The starting design is a nanobody that lies along a helical stretch of its target, a polymerase nucleotidyl transferase domain-containing protein from Candidatus Moranbacteria. The target sequence may represent just one domain of that protein.

Target: MTKIQGLENYKSVEIQNTILSHIDYLREHFYLEDLDFSIQGIIPFGSRILGFPGRESDLDIKIQYIGSAREDDLFNALNNKKTRLNIEDIEVDFYPEKILTNC

Starting nanobody: QVQLQESGGGLVQAGGSLRLSCAASRSLPFYAVMNWYRQPPGMQRELVATIISPHFLHYADSVKGRFTISRDRARNTVYLQMNSLKPEDTGVYYCNARNFNIRTLRREDYWGQGTQVTVSS

Residues are numbered sequentially along each chain, without an antibody numbering scheme. Every structure and outcome here comes from computational prediction, and none has been measured in a lab.

In CDR1, the nanobody's Phe30 and Tyr31 cover the target around Glu14, Asn17 and Thr18, and Val33 meets Ser21 and Tyr25. From CDR2, Thr50, Ile52 and Phe56 gather around the target's Tyr25, while His55 reaches Asn86 and Asp89. CDR3 sets Phe100 and Ile102 against the target's Leu20 and pairs Arg98 and Arg107 with its acidic residues, Asp24 and Glu28. Framework residue Leu47 rests on the target's His29.

Each candidate makes one swap in the nanobody and is compared with the template, the best design up to that point.

## Candidate 1: position 55

With leucine in place of His55 in CDR2, the nanobody is predicted to bind much more weakly. The histidine lies against the target's Asn86 and hydrogen-bonds to Asp89. Leucine has similar bulk but cannot make that bond, which may be why no reliable binding pose emerges.

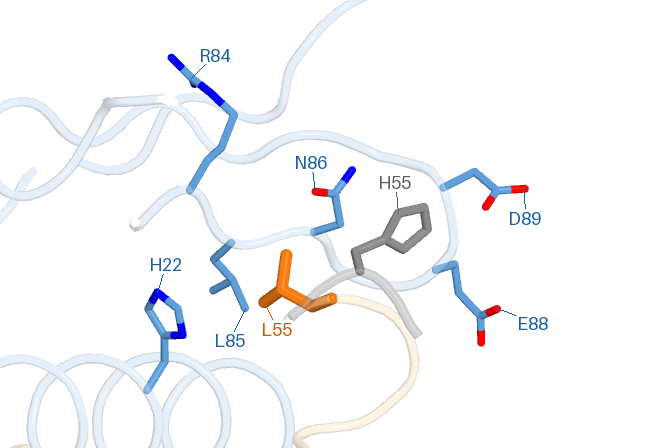
Leucine (orange) in place of His55 (gray), overlaid on the earlier pose, with the target's Asn86, Glu88 and Asp89 among the residues in blue. Each close-up shows one of several predicted models, with close polar atoms joined by dashes; the discussion ignores those that don't recur across predictions.

## Candidate 2: position 55

Asparagine in place of His55 gives far weaker predicted binding. Although its amide can donate hydrogen bonds, the complex has no dependable pose. Polarity alone seems insufficient, and the ring's reach or shape may matter for meeting the target's Asn86 and Asp89.

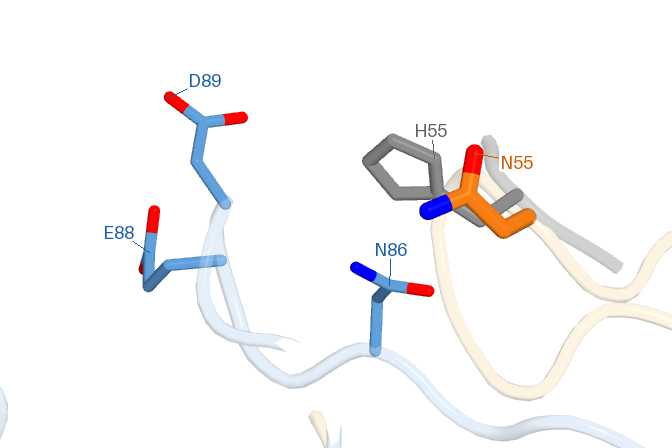
Asparagine in place of His55, beside the target's Asn86, Glu88 and Asp89.

## Candidate 3: position 107

Putting isoleucine in place of Arg107 in CDR3 sharply weakens predicted binding. The arginine forms salt bridges with the target's Asp24 and Glu28, which sit one helical turn apart. A short, uncharged side chain has nothing to offer these carboxylates, a likely reason the pose becomes uncertain.

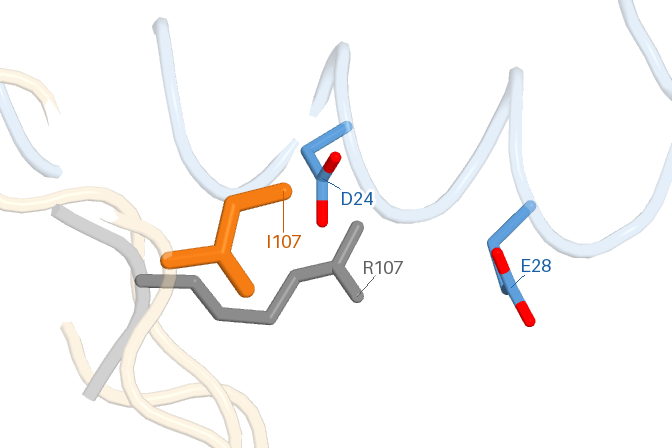
Isoleucine in place of Arg107, with the target's Asp24 and Glu28.

## Candidate 4: position 56

The candidate with tyrosine in place of Phe56 in CDR2 is predicted to bind far more weakly. Phenylalanine nestles among the target's His22, Tyr25, Leu26 and Thr83. Tyrosine adds only a hydroxyl, but that group needs room and a bonding partner. It may find neither here, though no trustworthy pose is available to confirm this.

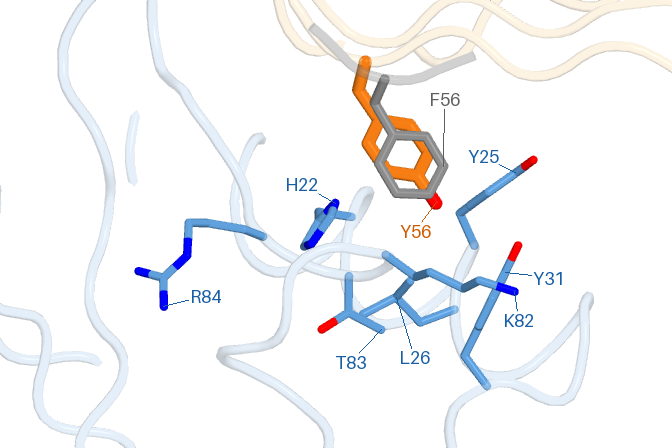
Tyrosine in place of Phe56, near the target's His22, Tyr25, Leu26 and Thr83.

## Candidate 5: position 107

Predicted binding falls steeply with asparagine in place of Arg107. Again the placement of the nanobody is unclear. A neutral polar group does not appear to substitute for the arginine's length and charge opposite the target's Asp24 and Glu28.

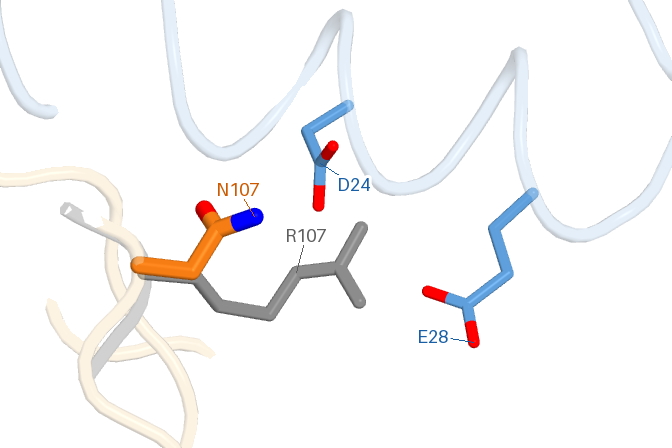
Asparagine in place of Arg107, with the target's Asp24 and Glu28.

## Candidate 6: position 107

Leucine in place of Arg107 is predicted to bind much more weakly, and it yields no convincing pose. Isoleucine, asparagine and leucine differ in branching and polarity, yet all give up the salt bridges to the target's Asp24 and Glu28. That shared loss is the simplest explanation.

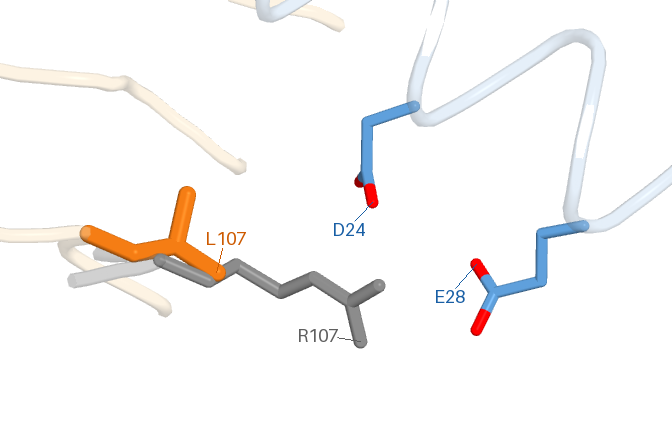
Leucine in place of Arg107, overlaid on the earlier pose by the target's Asp24 and Glu28.

## Candidate 7: position 101

With aspartate in place of Asn101 in CDR3, the nanobody is predicted to bind more tightly. The asparagine only grazes the target's Asn17, whereas the aspartate hydrogen-bonds to it. A carboxylate is a stronger acceptor than an amide of nearly the same size, so it plausibly secures this contact without crowding it. This candidate becomes the template.

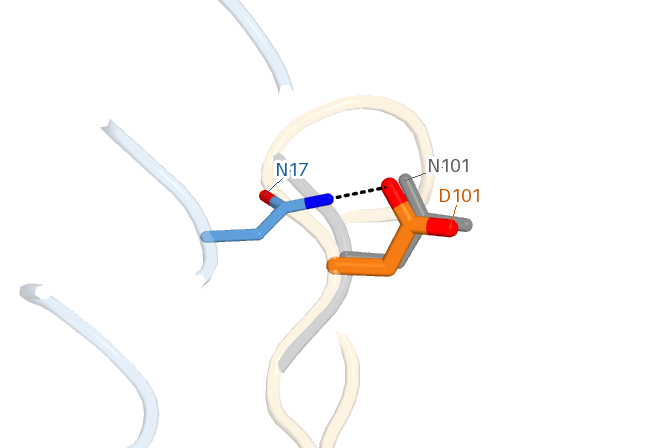
Aspartate in place of Asn101, next to the target's Asn17.

## Candidate 8: position 55

Serine in place of His55 weakens predicted binding. In the template, the histidine touches the target's Asn86 and Asp89 and hydrogen-bonds to Asp89 and the backbone of Glu88. Serine manages only a bond to the backbone of Asn86, probably because it is too short to span the same site.

Nearby contacts shift too. The nanobody's Val33 loses its packing on the target's Tyr25, and the hydrogen bond to that tyrosine passes from Thr50 to His58. Its Tyr31 and Ile52 pick up the target's Ser21, while Phe56 leaves Leu26.

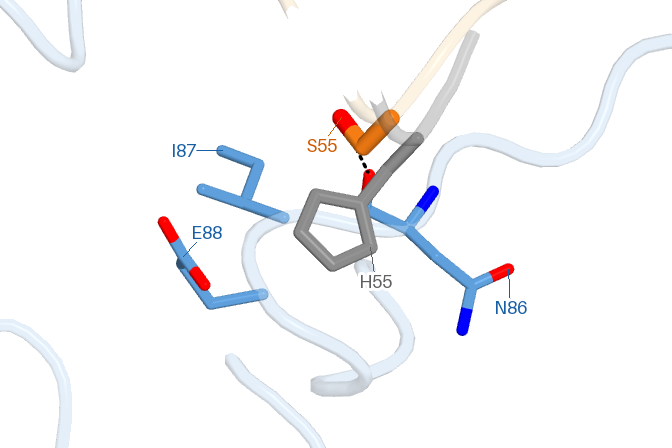
Serine in place of His55, with the old binder overlaid on the new pose, near the target's Asn86, Ile87 and Glu88.

## Candidate 9: position 56

Glutamate in place of Phe56 is predicted to bind far more weakly. It hydrogen-bonds to the target's His22 but gives up the ring's packing on His22, Tyr25, Leu26 and Thr83. Contacts from the nanobody's Val33, Thr50 and His55 also go, though others appear at Tyr31, His58 and Ile102. Taken with the tyrosine result, this suggests a site that prefers a wholly nonpolar side chain.

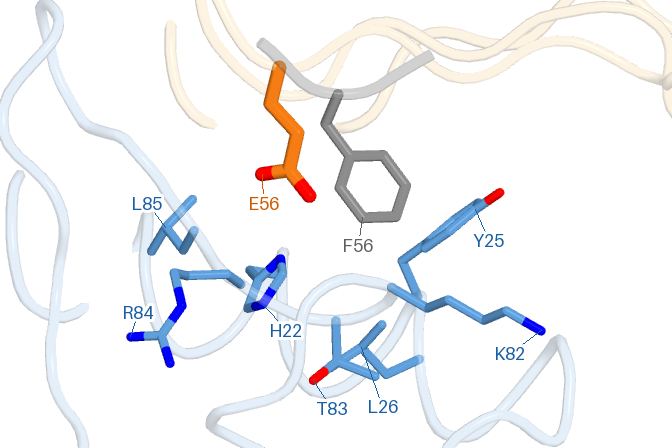
Glutamate in place of Phe56, near the target's His22, Tyr25, Leu26 and Thr83.

## Candidate 10: position 102

The nanobody is predicted to bind more weakly with leucine in place of Ile102 in CDR3. Both residues lie against the target's Gln16 and Leu20 and make a backbone hydrogen bond to Asn17, so the contacts do not explain the difference. Isoleucine branches closer to the backbone, which may help shape the loop.

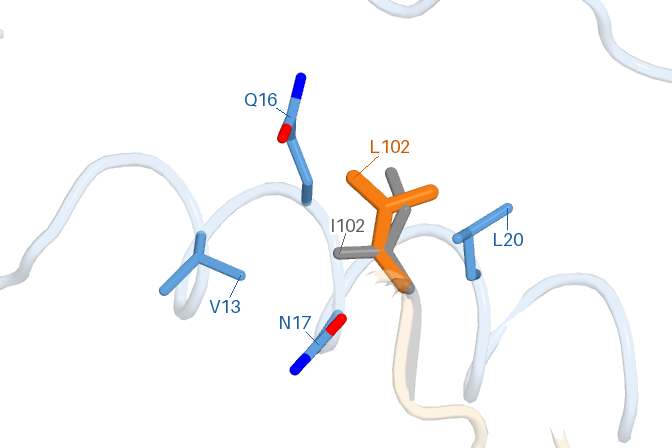
Leucine in place of Ile102, with the target's Gln16, Asn17 and Leu20.

## Candidate 11: position 100

Proline in place of Phe100 in CDR3 is predicted to bind more tightly. Phenylalanine rests on the target's Leu20 and makes a backbone hydrogen bond to Ser21. Proline loses that bond but sits against both residues. Its compact ring restricts the backbone and may hold the loop close to the helix.

The nanobody's Tyr31 and Ile52 gain contacts with the target's Ser21, and His58 takes over from Thr50 in bonding to Tyr25. Val33 lets go of the target's Tyr25, and His55 of its Asn86. Much the same shift accompanies serine at 55, so it is unlikely to explain the gain alone. This candidate, carrying Asp101 and Pro100, becomes the template.

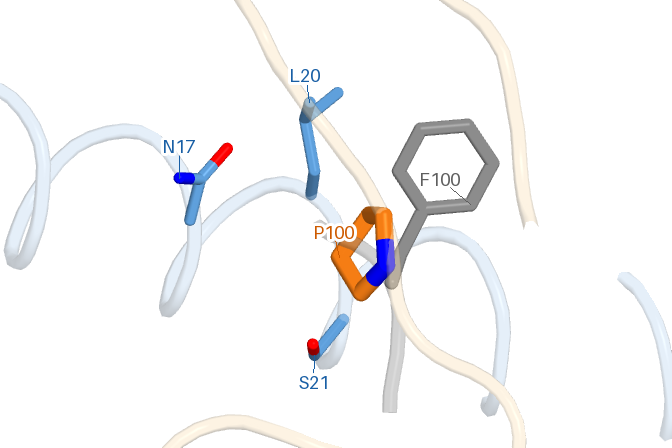
Proline in place of Phe100, with the target's Asn17, Leu20 and Ser21.

## Candidate 12: position 52

Valine in place of Ile52 in CDR2 lowers predicted affinity. The isoleucine contacts the target's Ser21, while the valine, one carbon smaller, contacts Tyr25 instead. The nanobody's His58 moves its hydrogen bond from the target's Tyr25 to His29, Phe56 picks up Leu85, and Arg98 loses its packing on Glu28. The extra carbon may help keep CDR2 seated on the helix.

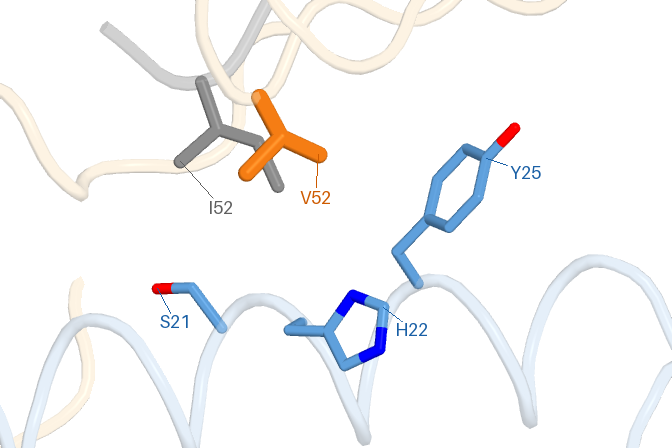
Valine in place of Ile52, near the target's Ser21, His22 and Tyr25.

## Candidate 13: position 31

With aspartate in place of Tyr31 in CDR1, predicted binding is much weaker. The tyrosine covers the target's Glu14, Asn17 and Thr18, hydrogen-bonds to Asn17, and bonds to Ser21 through the backbone. The candidate has no well-defined pose. Aspartate probably covers too little of this surface, and its charge may also repel Glu14.

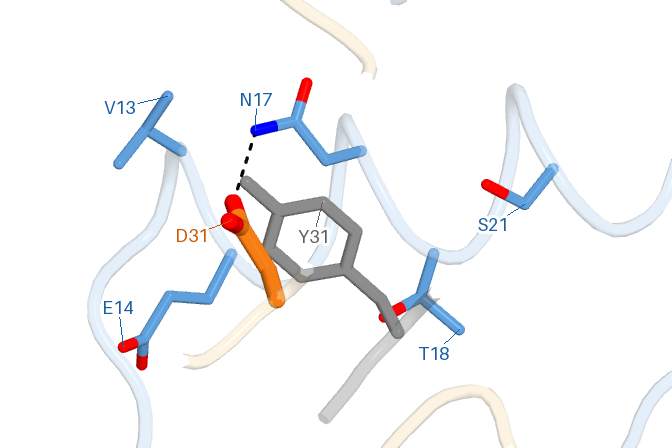
Aspartate in place of Tyr31, with the target's Glu14, Asn17, Thr18 and Ser21.

## Candidate 14: position 100

Tyrosine in place of Pro100 is predicted to bind far more weakly. It keeps the contact with the target's Leu20 and both touches and hydrogen-bonds to Asp24, but no longer lies against Ser21. The nanobody also loses Tyr31's backbone bond to the target's Ser21, Arg98's packing on Glu28 and Ile102's packing on Asn17. Proline outperforms both aromatic residues tried here, suggesting that a close fit counts for more than an added hydrogen bond.

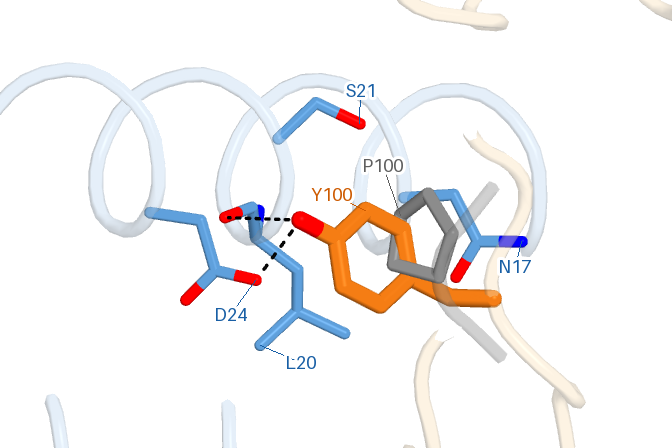
Tyrosine in place of Pro100, with the target's Leu20, Ser21 and Asp24.

## Candidate 15: position 102

Leucine in place of Ile102, now alongside Pro100, brings a large drop in predicted binding. In this template the isoleucine fits against the target's Gln16, Asn17, Leu20 and Ile42 and keeps its backbone bond to Asn17. With leucine, no credible pose is found. The swap costs more than it did with Phe100, perhaps because a more enclosed site is more selective about shape.

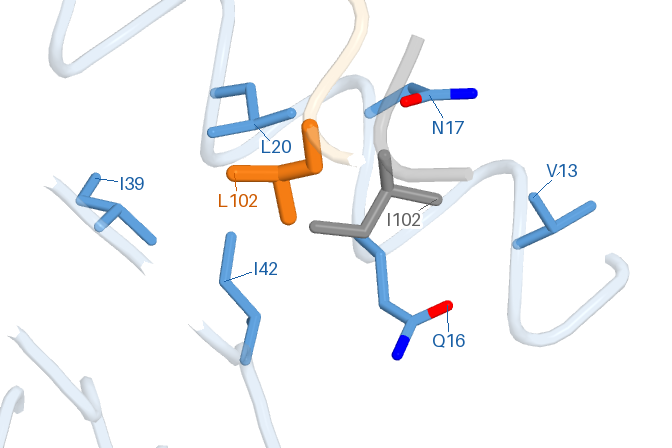
Leucine in place of Ile102, overlaid on the earlier pose near the target's Gln16, Asn17, Leu20 and Ile42.

## Candidate 16: position 54

Isoleucine in place of Pro54 in CDR2 leaves predicted binding essentially unchanged. The proline only brushes the target's Tyr10 and Glu88, and the isoleucine makes no consistent contact. This position seems to lie at the margin of the interface, and the template keeps its proline.

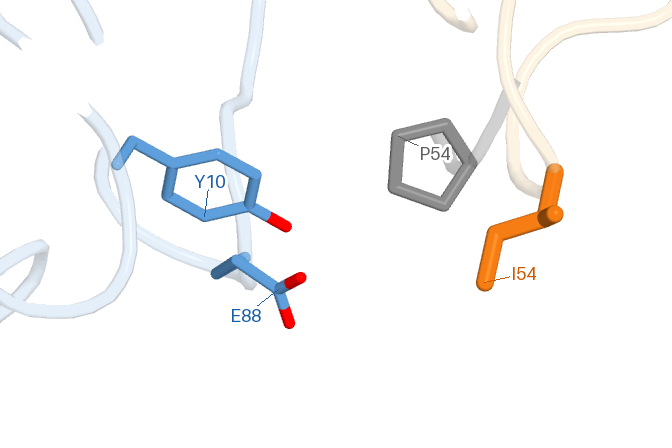
Isoleucine in place of Pro54, with the target's Tyr10 and Glu88.

## Candidate 17: position 31

The candidate with valine in place of Tyr31 is predicted to bind much more weakly, and its pose is unresolved. Valine can neither span the target's Glu14, Asn17 and Thr18 nor offer a side-chain hydrogen bond. Since it carries no charge, repulsion cannot account for both results at this position. Losing the broad ring and its hydroxyl is the likelier common cause.

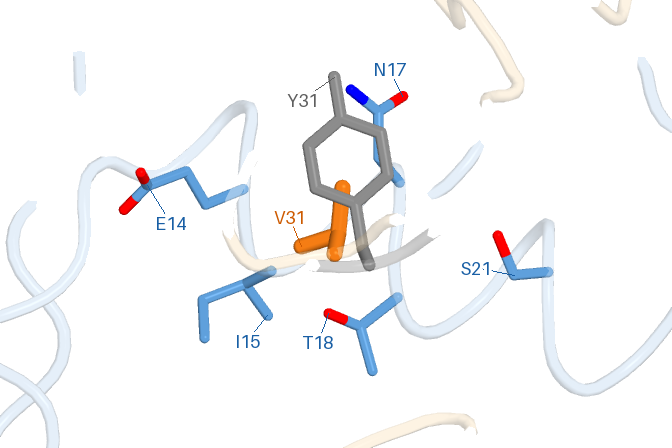
Valine in place of Tyr31, with the target's Glu14, Asn17, Thr18 and Ser21.

## The resulting design

The best design overall is candidate 11, with proline in place of Phe100 and aspartate in place of Asn101. It is predicted to bind much more tightly than the starting nanobody, although its modelled interface is only moderately certain.

Final nanobody: QVQLQESGGGLVQAGGSLRLSCAASRSLPFYAVMNWYRQPPGMQRELVATIISPHFLHYADSVKGRFTISRDRARNTVYLQMNSLKPEDTGVYYCNARNPDIRTLRREDYWGQGTQVTVSS

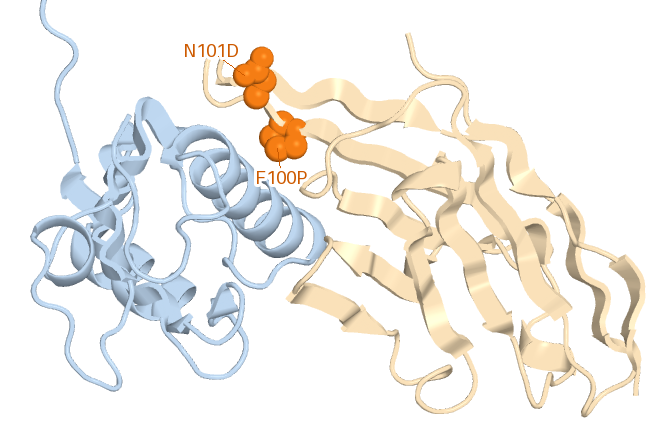
The whole final complex, with the target in pale blue, the nanobody in pale orange and the changed side chains, Pro100 and Asp101, as orange spheres.

## What this target wants

The predictions favor a binder that closely follows the target's helical face from Glu14 to His29. In CDR3, they favor compact proline at 100 against the target's Leu20 and Ser21, and isoleucine at 102 against Gln16, Asn17, Leu20 and Ile42. Aspartate is preferred to asparagine at 101, though its bond to Asn17 is not evident in the final model.

The target's acidic patch appears to need long, positively charged partners. In the final model, the binder's Arg107 pairs with Asp24 and the untested Arg98 with Glu28. The target's Glu14, Asn17 and Thr18 suit the broad, hydrogen-bonding tyrosine at binder position 31.

In CDR2, the predictions favor isoleucine at 52 against the target's Ser21 and phenylalanine at 56 against Tyr25, which also meets the untested Thr50 and His58. Histidine is preferred at 55, but that evidence predates Pro100, and His55 is not among the final contacts. Position 54 tolerates the one swap tried.

The predictions argue against short neutral residues at 107, small ones at 31, polar groups at 56 and a return to an aromatic ring at 100. Even conservative swaps, such as leucine at 102 or valine at 52, reduce predicted affinity, and a new hydrogen bond does not reliably make up for lost packing.